# Tuning a nanobody against a CBM2 domain

Our target is the CBM2 domain of alpha-L-arabinofuranosidase C from Cellvibrio japonicus.

Target sequence: ACTYTIDSEWSTGFTANITLKNDTGAAINNWNVNWQYSSNRMTSGWNANFSGTNPYNATNMSWNGSIAPGQSISFGLQGEKNGSTAERPTVTGAACNSA

Starting nanobody, numbered sequentially along the chain: QLQLQESGPGLVKPSETLSLTCTVSGGSVTDRDYIWGWIRQPPGKGLEWIGHINYVGYTHYEPSLENRVTISVDTSKNQFSLKLSSVTAADTAVYYCARQGFLPESHHRGQGTLVTVSS

Backbone model:
């Protein structure tokens, strides 16, 4: 299961945390996830390799790519509201699927 | 050219507060496209993330350090700082300040400064 949580918010921007929980009975290795905003824009991030221009993509670092059954990893990002509200997009990818 | 320079005492006594400053030149701590962070490398170990601060002052810290760490920004001096309280020998490390953007190529790290915790 994948969860997008807004950690901090101010007039023009926000920070968010994305948590990938392994709800399956098998290890997840080398995760790859995506999300898309209607208006918001990503500016920076941490604990993942980021790419894309909306939709955005994140892949694991060398040290957080394996998620044992029942375990979680998370990474974070900073963005701009771009004249809108702070969005809560759905995070997609194989690691987000339930068993 | 962006430069990040760590400064502060290289020796700190156990139970005291480790305090470091990063001076930024060739860029601005108020740049909304970046976050400003601290990382460290203890002897014989890999790099460890400590935390970061953004242009409006919001912070994120490594959970195991959260109750001992404070990162702050001084926009008038174009600096950001680290305070780590109640230090022990386990906090001995080379400390680096860093700027982090969206793409890996936008990440920059200072030269590092060794801080030894010793009686």

Every structure and outcome here is computed, and none has been checked by experiment.

## Trial 1: D33→E/H52→L/Q100→N

With D33→E/H52→L/Q100→N, the complex is likely tighter than with the starting nanobody. In CDR1, the longer E33 keeps the salt bridge to target R41 and also reaches T43, though it still sits near the like charge of target E80. In CDR2, L52 rests on target W46, as histidine does. In CDR3, N100 gives up a hydrogen bond to the backbone of target G45. We cannot yet divide the credit. All three carry forward into the parent sequence, our best design so far.

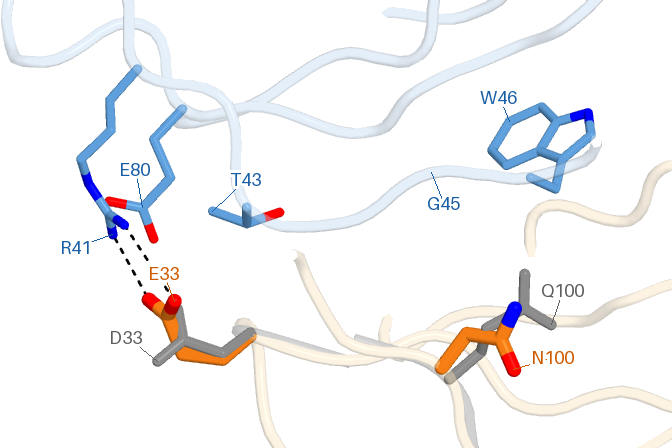
D33→E and Q100→N, with old side chains gray, new ones orange, and target R41, T43, G45, W46 and E80 blue. Each close-up shows one of several predicted models, with close polar atoms joined by dashes; the text counts only contacts that most of the models share.

## Trial 2: E33→D

The prediction places E33→D below the parent sequence. Aspartate still pairs with target R41 but no longer reaches T43. Since the charge is unchanged, glutamate's extra methylene probably earns its place through packing. We keep E33.

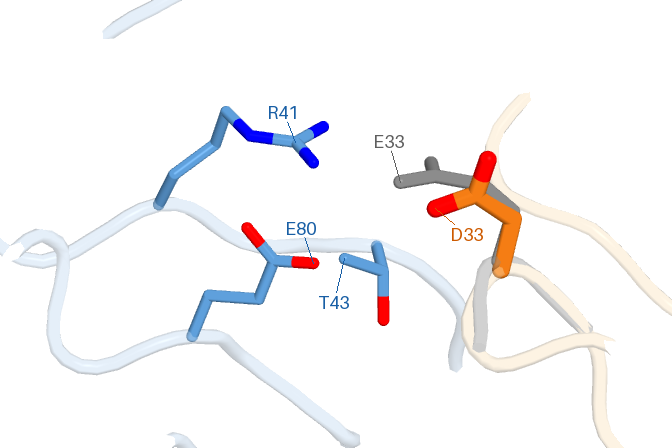
E33→D beside target R41, T43 and E80.

## Trial 3: V56→I/Y58→N/H60→F

Once V56→I/Y58→N/H60→F is made, the binder is expected to grip about as tightly as the parent sequence. I56 and F60 still lean on target W10 and W46, respectively, while N58 trades packing against target D7, S8 and T15 for a hydrogen bond to S8. Gains and losses may cancel, and none of these mutations is kept.

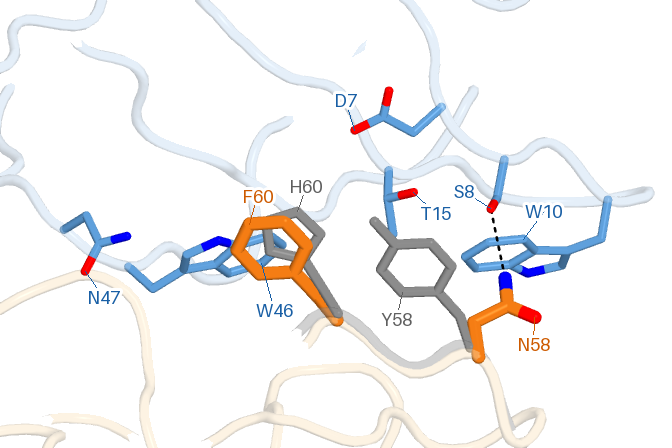
Y58→N and H60→F among target D7, S8, W10, T15, W46 and N47.

## Trial 4: L52→H

Under L52→H, binding is predicted to be essentially unaffected. Either side chain lies against target W46, which suggests that leucine contributes little to the gain in trial 1. L52 stays.

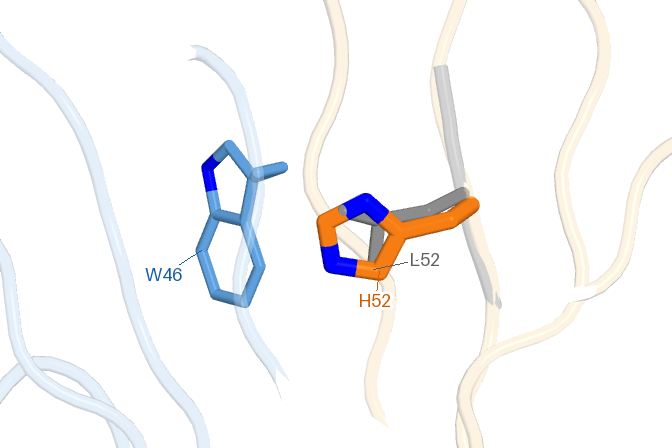
L52→H beside target W46.

## Trial 5: V56→L

The complex bearing V56→L is likely no different in strength from that of the parent sequence. Leucine meets target W10, just as valine and isoleucine do, so extra hydrophobic bulk seems to buy nothing. We retain valine.

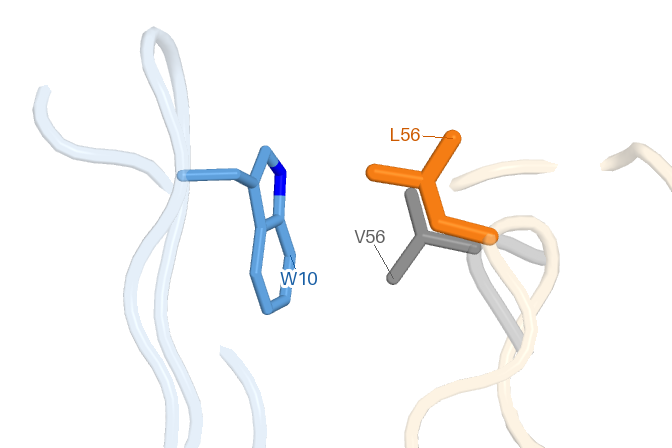
V56→L beside target W10.

## Trial 6: R32→N/E33→Y/Y58→I

Computation ranks R32→N/E33→Y/Y58→I below the parent sequence. Notice that two salt bridges disappear: binder R32 to target E80, and binder E33 to target R41. Y33 still touches target T43, and I58 settles against target S8 and W10. The lost charge pairs are a plausible cause, though we cannot separate the three mutations.

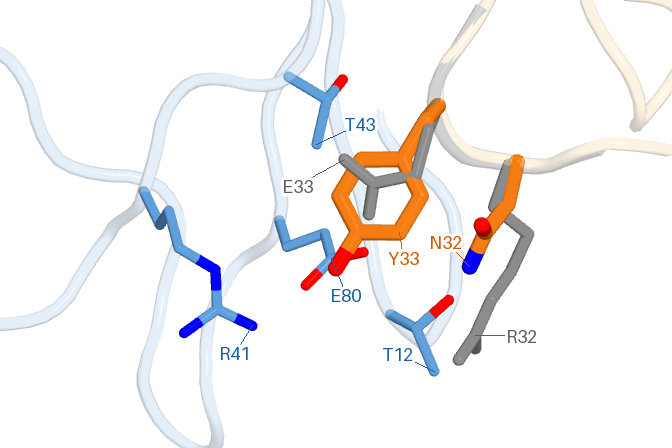
R32→N and E33→Y near target T12, R41, T43 and E80.

## Trial 7: I35→Q

Once I35→Q is made, we expect a looser grip. This CDR1 isoleucine nestles against target S44, G45, W46 and Q78. Glutamine keeps the last two contacts and hydrogen-bonds to S44, but binder F102 loses its backbone hydrogen bond to target T43. This patch appears to prefer a compact, nonpolar side chain.

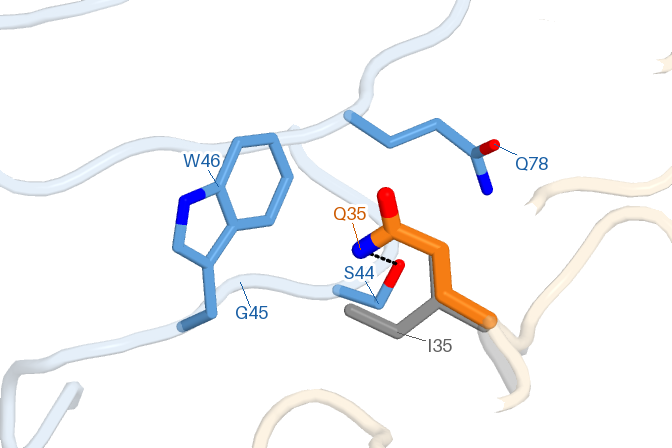
I35→Q among target S44, G45, W46 and Q78.

## Trial 8: I35→S/Y55→Q/F102→I

Under I35→S/Y55→Q/F102→I, the modelled interaction is strongly disfavoured. S35 hardly reaches the target. In CDR2, Q55 hydrogen-bonds to target Q78 but loses tyrosine's packing and hydrogen bond with W10. In CDR3, I102 retains target M42, F50 and Y56 but lets go of S51, G52 and the T43 backbone. Losing packing in three places probably explains the size of the drop.

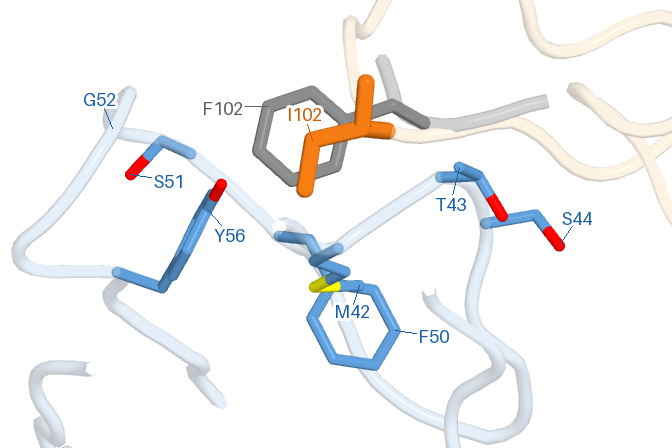
F102→I among target M42, T43, S44, F50, S51, G52 and Y56.

## Trial 9: Y34→H/Y58→H/N100→Q

With Y34→H/Y58→H/N100→Q, the complex is likely looser than with the parent sequence. Binder positions 34 and 100 only graze the target before and after, while H58 hydrogen-bonds to target S8 and touches W10. Binder F102 again loses its backbone bond to target T43, which may matter, but we cannot say which mutation is responsible.

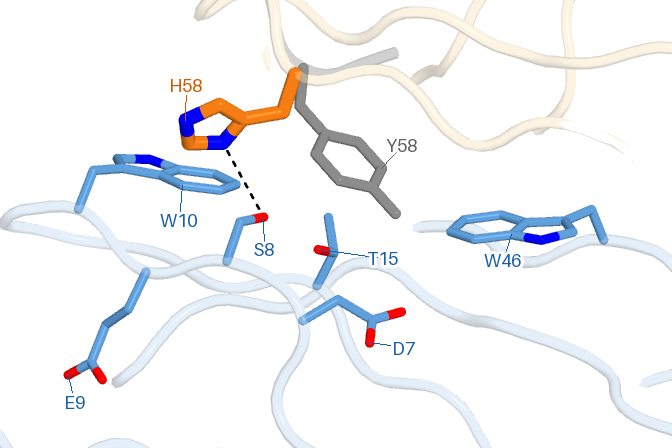
Y58→H near target D7, S8, E9, W10, T15 and W46.

## Trial 10: Y34→N

The prediction puts Y34→N below the parent sequence, though with some doubt. Both side chains merely brush target S44 and Q78, so direct contacts offer no explanation. Perhaps tyrosine helps CDR1 hold its shape.

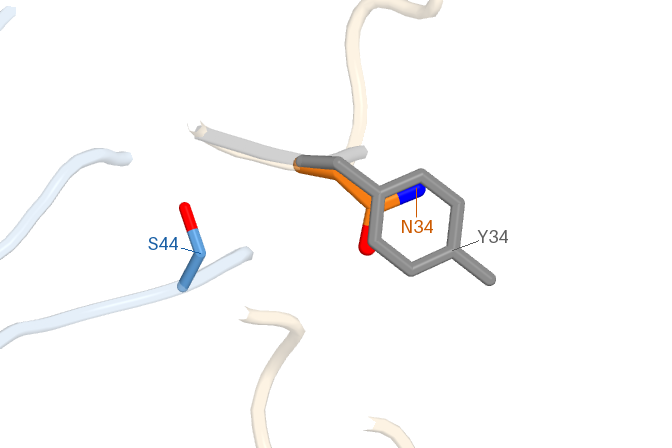
Y34→N near target S44.

## Trial 11: N100→M

Once N100→M is made, the predicted grip stays about the same. Methionine, like asparagine, only skims target S44 and G45, which may be why the change in polarity matters little. Our parent sequence still comes from trial 1.

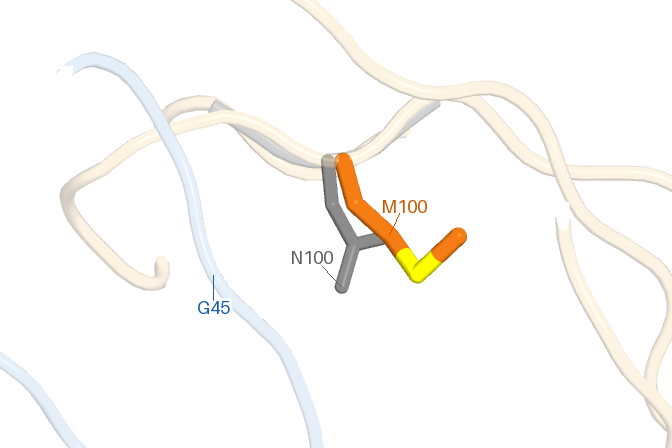
N100→M near target G45.

## Trial 12: Y34→N/V56→L/H60→K

Under Y34→N/V56→L/H60→K, binding is predicted to be heavily disfavoured. K60 leaves target W46 for a salt bridge with D7. L56 stays on target W10, but binder Y55 loses its hydrogen bond there, and N34 remains peripheral. Alone, V56→L is neutral and Y34→N probably harmful, so lysine may add to the damage despite its new charge pair.

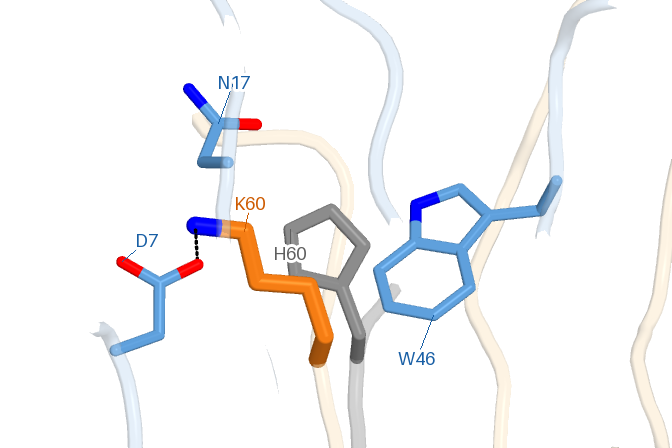
H60→K near target D7, N17 and W46.

## Trial 13: Y58→H

With Y58→H alone, the complex is likely slightly tighter. The smaller ring sits on target S8 and W10, and neighbouring binder H60 takes over target D7 and T15, adding a hydrogen bond to T15. Histidine may help by making room for that neighbour. H58 joins the parent sequence, and suspicion for trial 9 shifts toward the other two mutations.

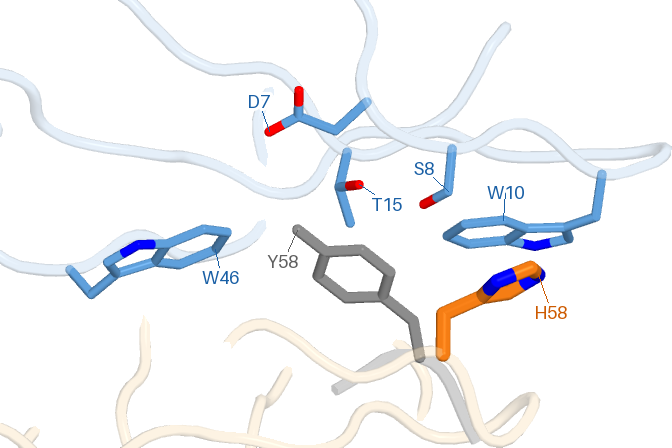
Y58→H among target D7, S8, W10, T15 and W46.

## Trial 14: I35→V

Computation ranks I35→V above the new parent sequence. In that parent, I35 rests only on target W46, whereas valine touches both W46 and Q78. Valine is still branched and nonpolar, and one carbon fewer may let the surfaces settle together. We carry V35 forward.

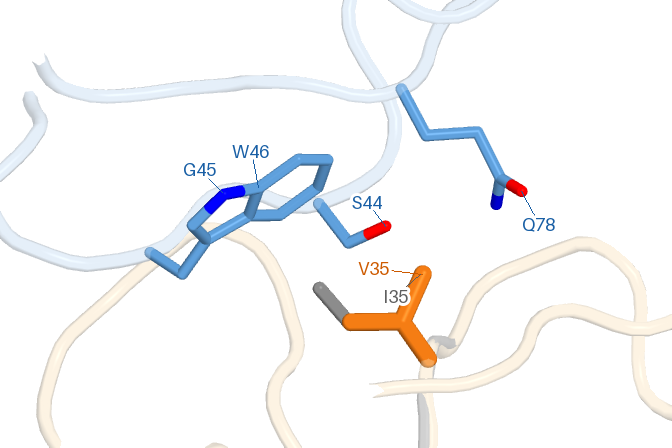
I35→V among target S44, G45, W46 and Q78.

## Trial 15: E33→D/V35→I/H107→D

Once E33→D/V35→I/H107→D is made, we expect a far looser grip. D33 again loses target T43, and D107 in CDR3 gives up a faint contact with target G45. Here I35 touches target W46 and Q78 just as valine does, so contacts alone do not explain valine's advantage. Two individually favourable choices are undone, leaving the share of D107 unknown.

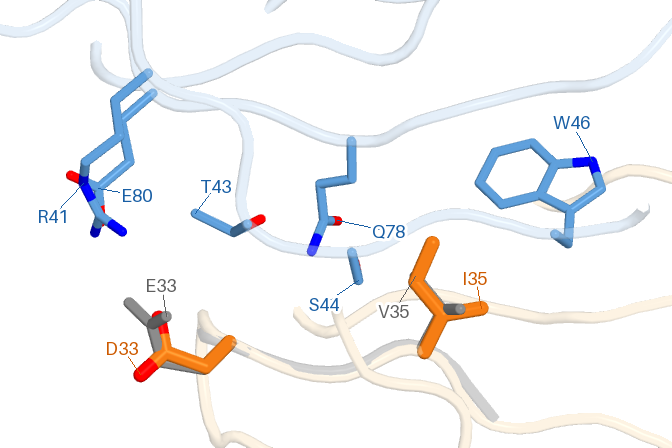
E33→D and V35→I near target R41, T43, S44, W46, Q78 and E80.

## Trial 16: L52→H/H58→Y/L103→G

Under L52→H/H58→Y/L103→G, the computed interaction is strongly disfavoured. H52 still meets target W46, and Y58 covers target S8 and W10, but binder H60 leaves W46. Although L103 only brushes target F50 and S51, this variant loses CDR3 hydrogen bonds to the backbones of target T43 and G45. Glycine may loosen the loop, since the other two swaps matter little alone, but no trial isolates it.

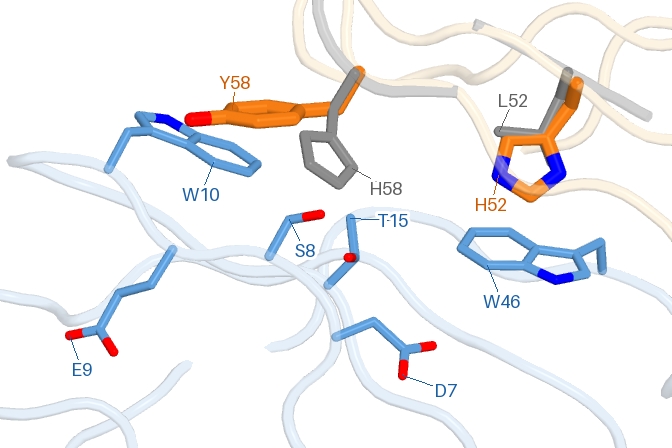
L52→H and H58→Y near target D7, S8, E9, W10, T15 and W46.

## Trial 17: E33→D/V56→G/H58→Y

With E33→D/V56→G/H58→Y, the complex is likely much looser. D33 now loses both target R41 and T43 while staying near E80, leaving a probable repulsion uncompensated. G56 has no side chain to lay against target W10, and Y58 touching that ring apparently cannot make up for the losses.

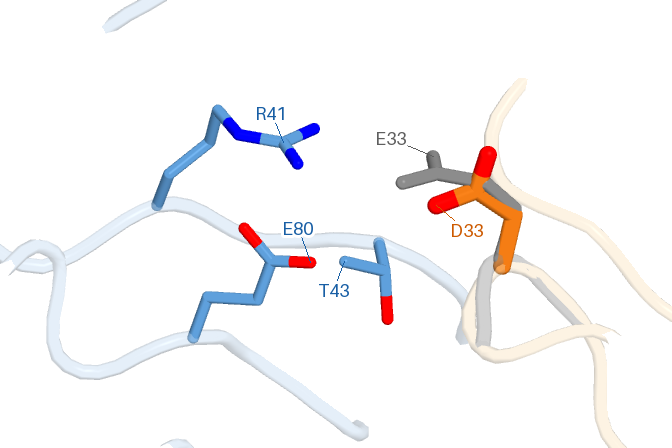
E33→D near target R41, T43 and E80.

## Trial 18: H60→Q

The prediction places H60→Q level with the parent sequence. Glutamine hydrogen-bonds to target D7 and N17 in place of T15, and stays on W46. Histidine, phenylalanine and glutamine can all make that ring contact, unlike lysine in trial 12, so it may matter more than any particular hydrogen bond. H60 stays.

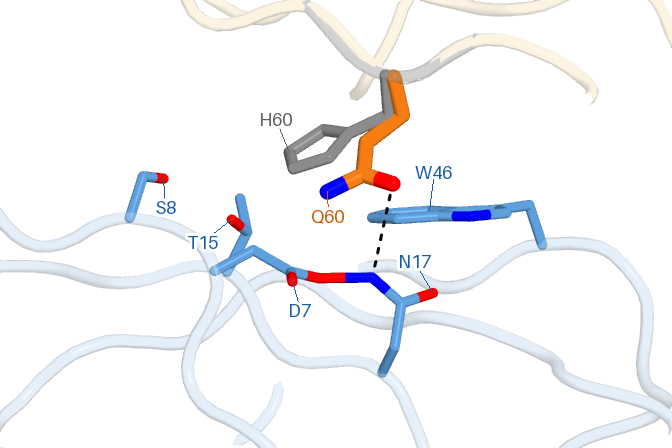
H60→Q among target D7, S8, T15, N17 and W46.

## The resulting design: D33→E/I35→V/H52→L/Y58→H/Q100→N

Our best design combines the mutations of trials 1, 13 and 14. It is predicted to bind far better than the starting nanobody, with a confidently modelled interface.

Final sequence: QLQLQESGPGLVKPSETLSLTCTVSGGSVTDREYVWGWIRQPPGKGLEWIGLINYVGHTHYEPSLENRVTISVDTSKNQFSLKLSSVTAADTAVYYCARNGFLPESHHRGQGTLVTVSS

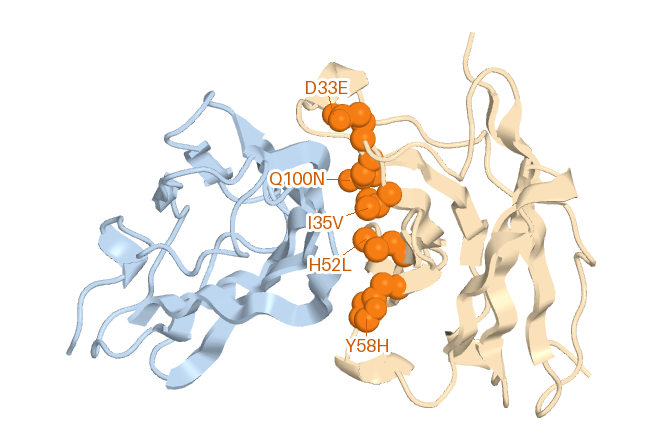
The whole final complex, with the target pale blue, the binder pale orange and side chains that differ from the start as orange spheres.

## What this target wants from a binder

So what do the predictions favour? The clearest preferences lie in CDR1: glutamate at 33, long enough to pair with target R41 and touch T43, and a small, nonpolar valine at 35, against target W46 and Q78.

CDR2 covers two target tryptophans. Binder Y55 and an aliphatic residue at 56 meet W10, while positions 52 and 60 join framework W49 around W46 and tolerate alternatives that keep that contact. Histidine has a slight edge over tyrosine at 58. Binder N54 and the R32 backbone hydrogen-bond to target Q78. In CDR3, F102 lies on target M42, F50, S51 and Y56, and the loop bonds to the target backbone at T43 and G45.

The predictions argue against aspartate at 33, glutamine at 35 and probably asparagine at 34. From combined mutations only, they also caution against removing the CDR1 charges or the rings at 55 and 102, placing lysine at 60, or putting glycine at 56 or 103.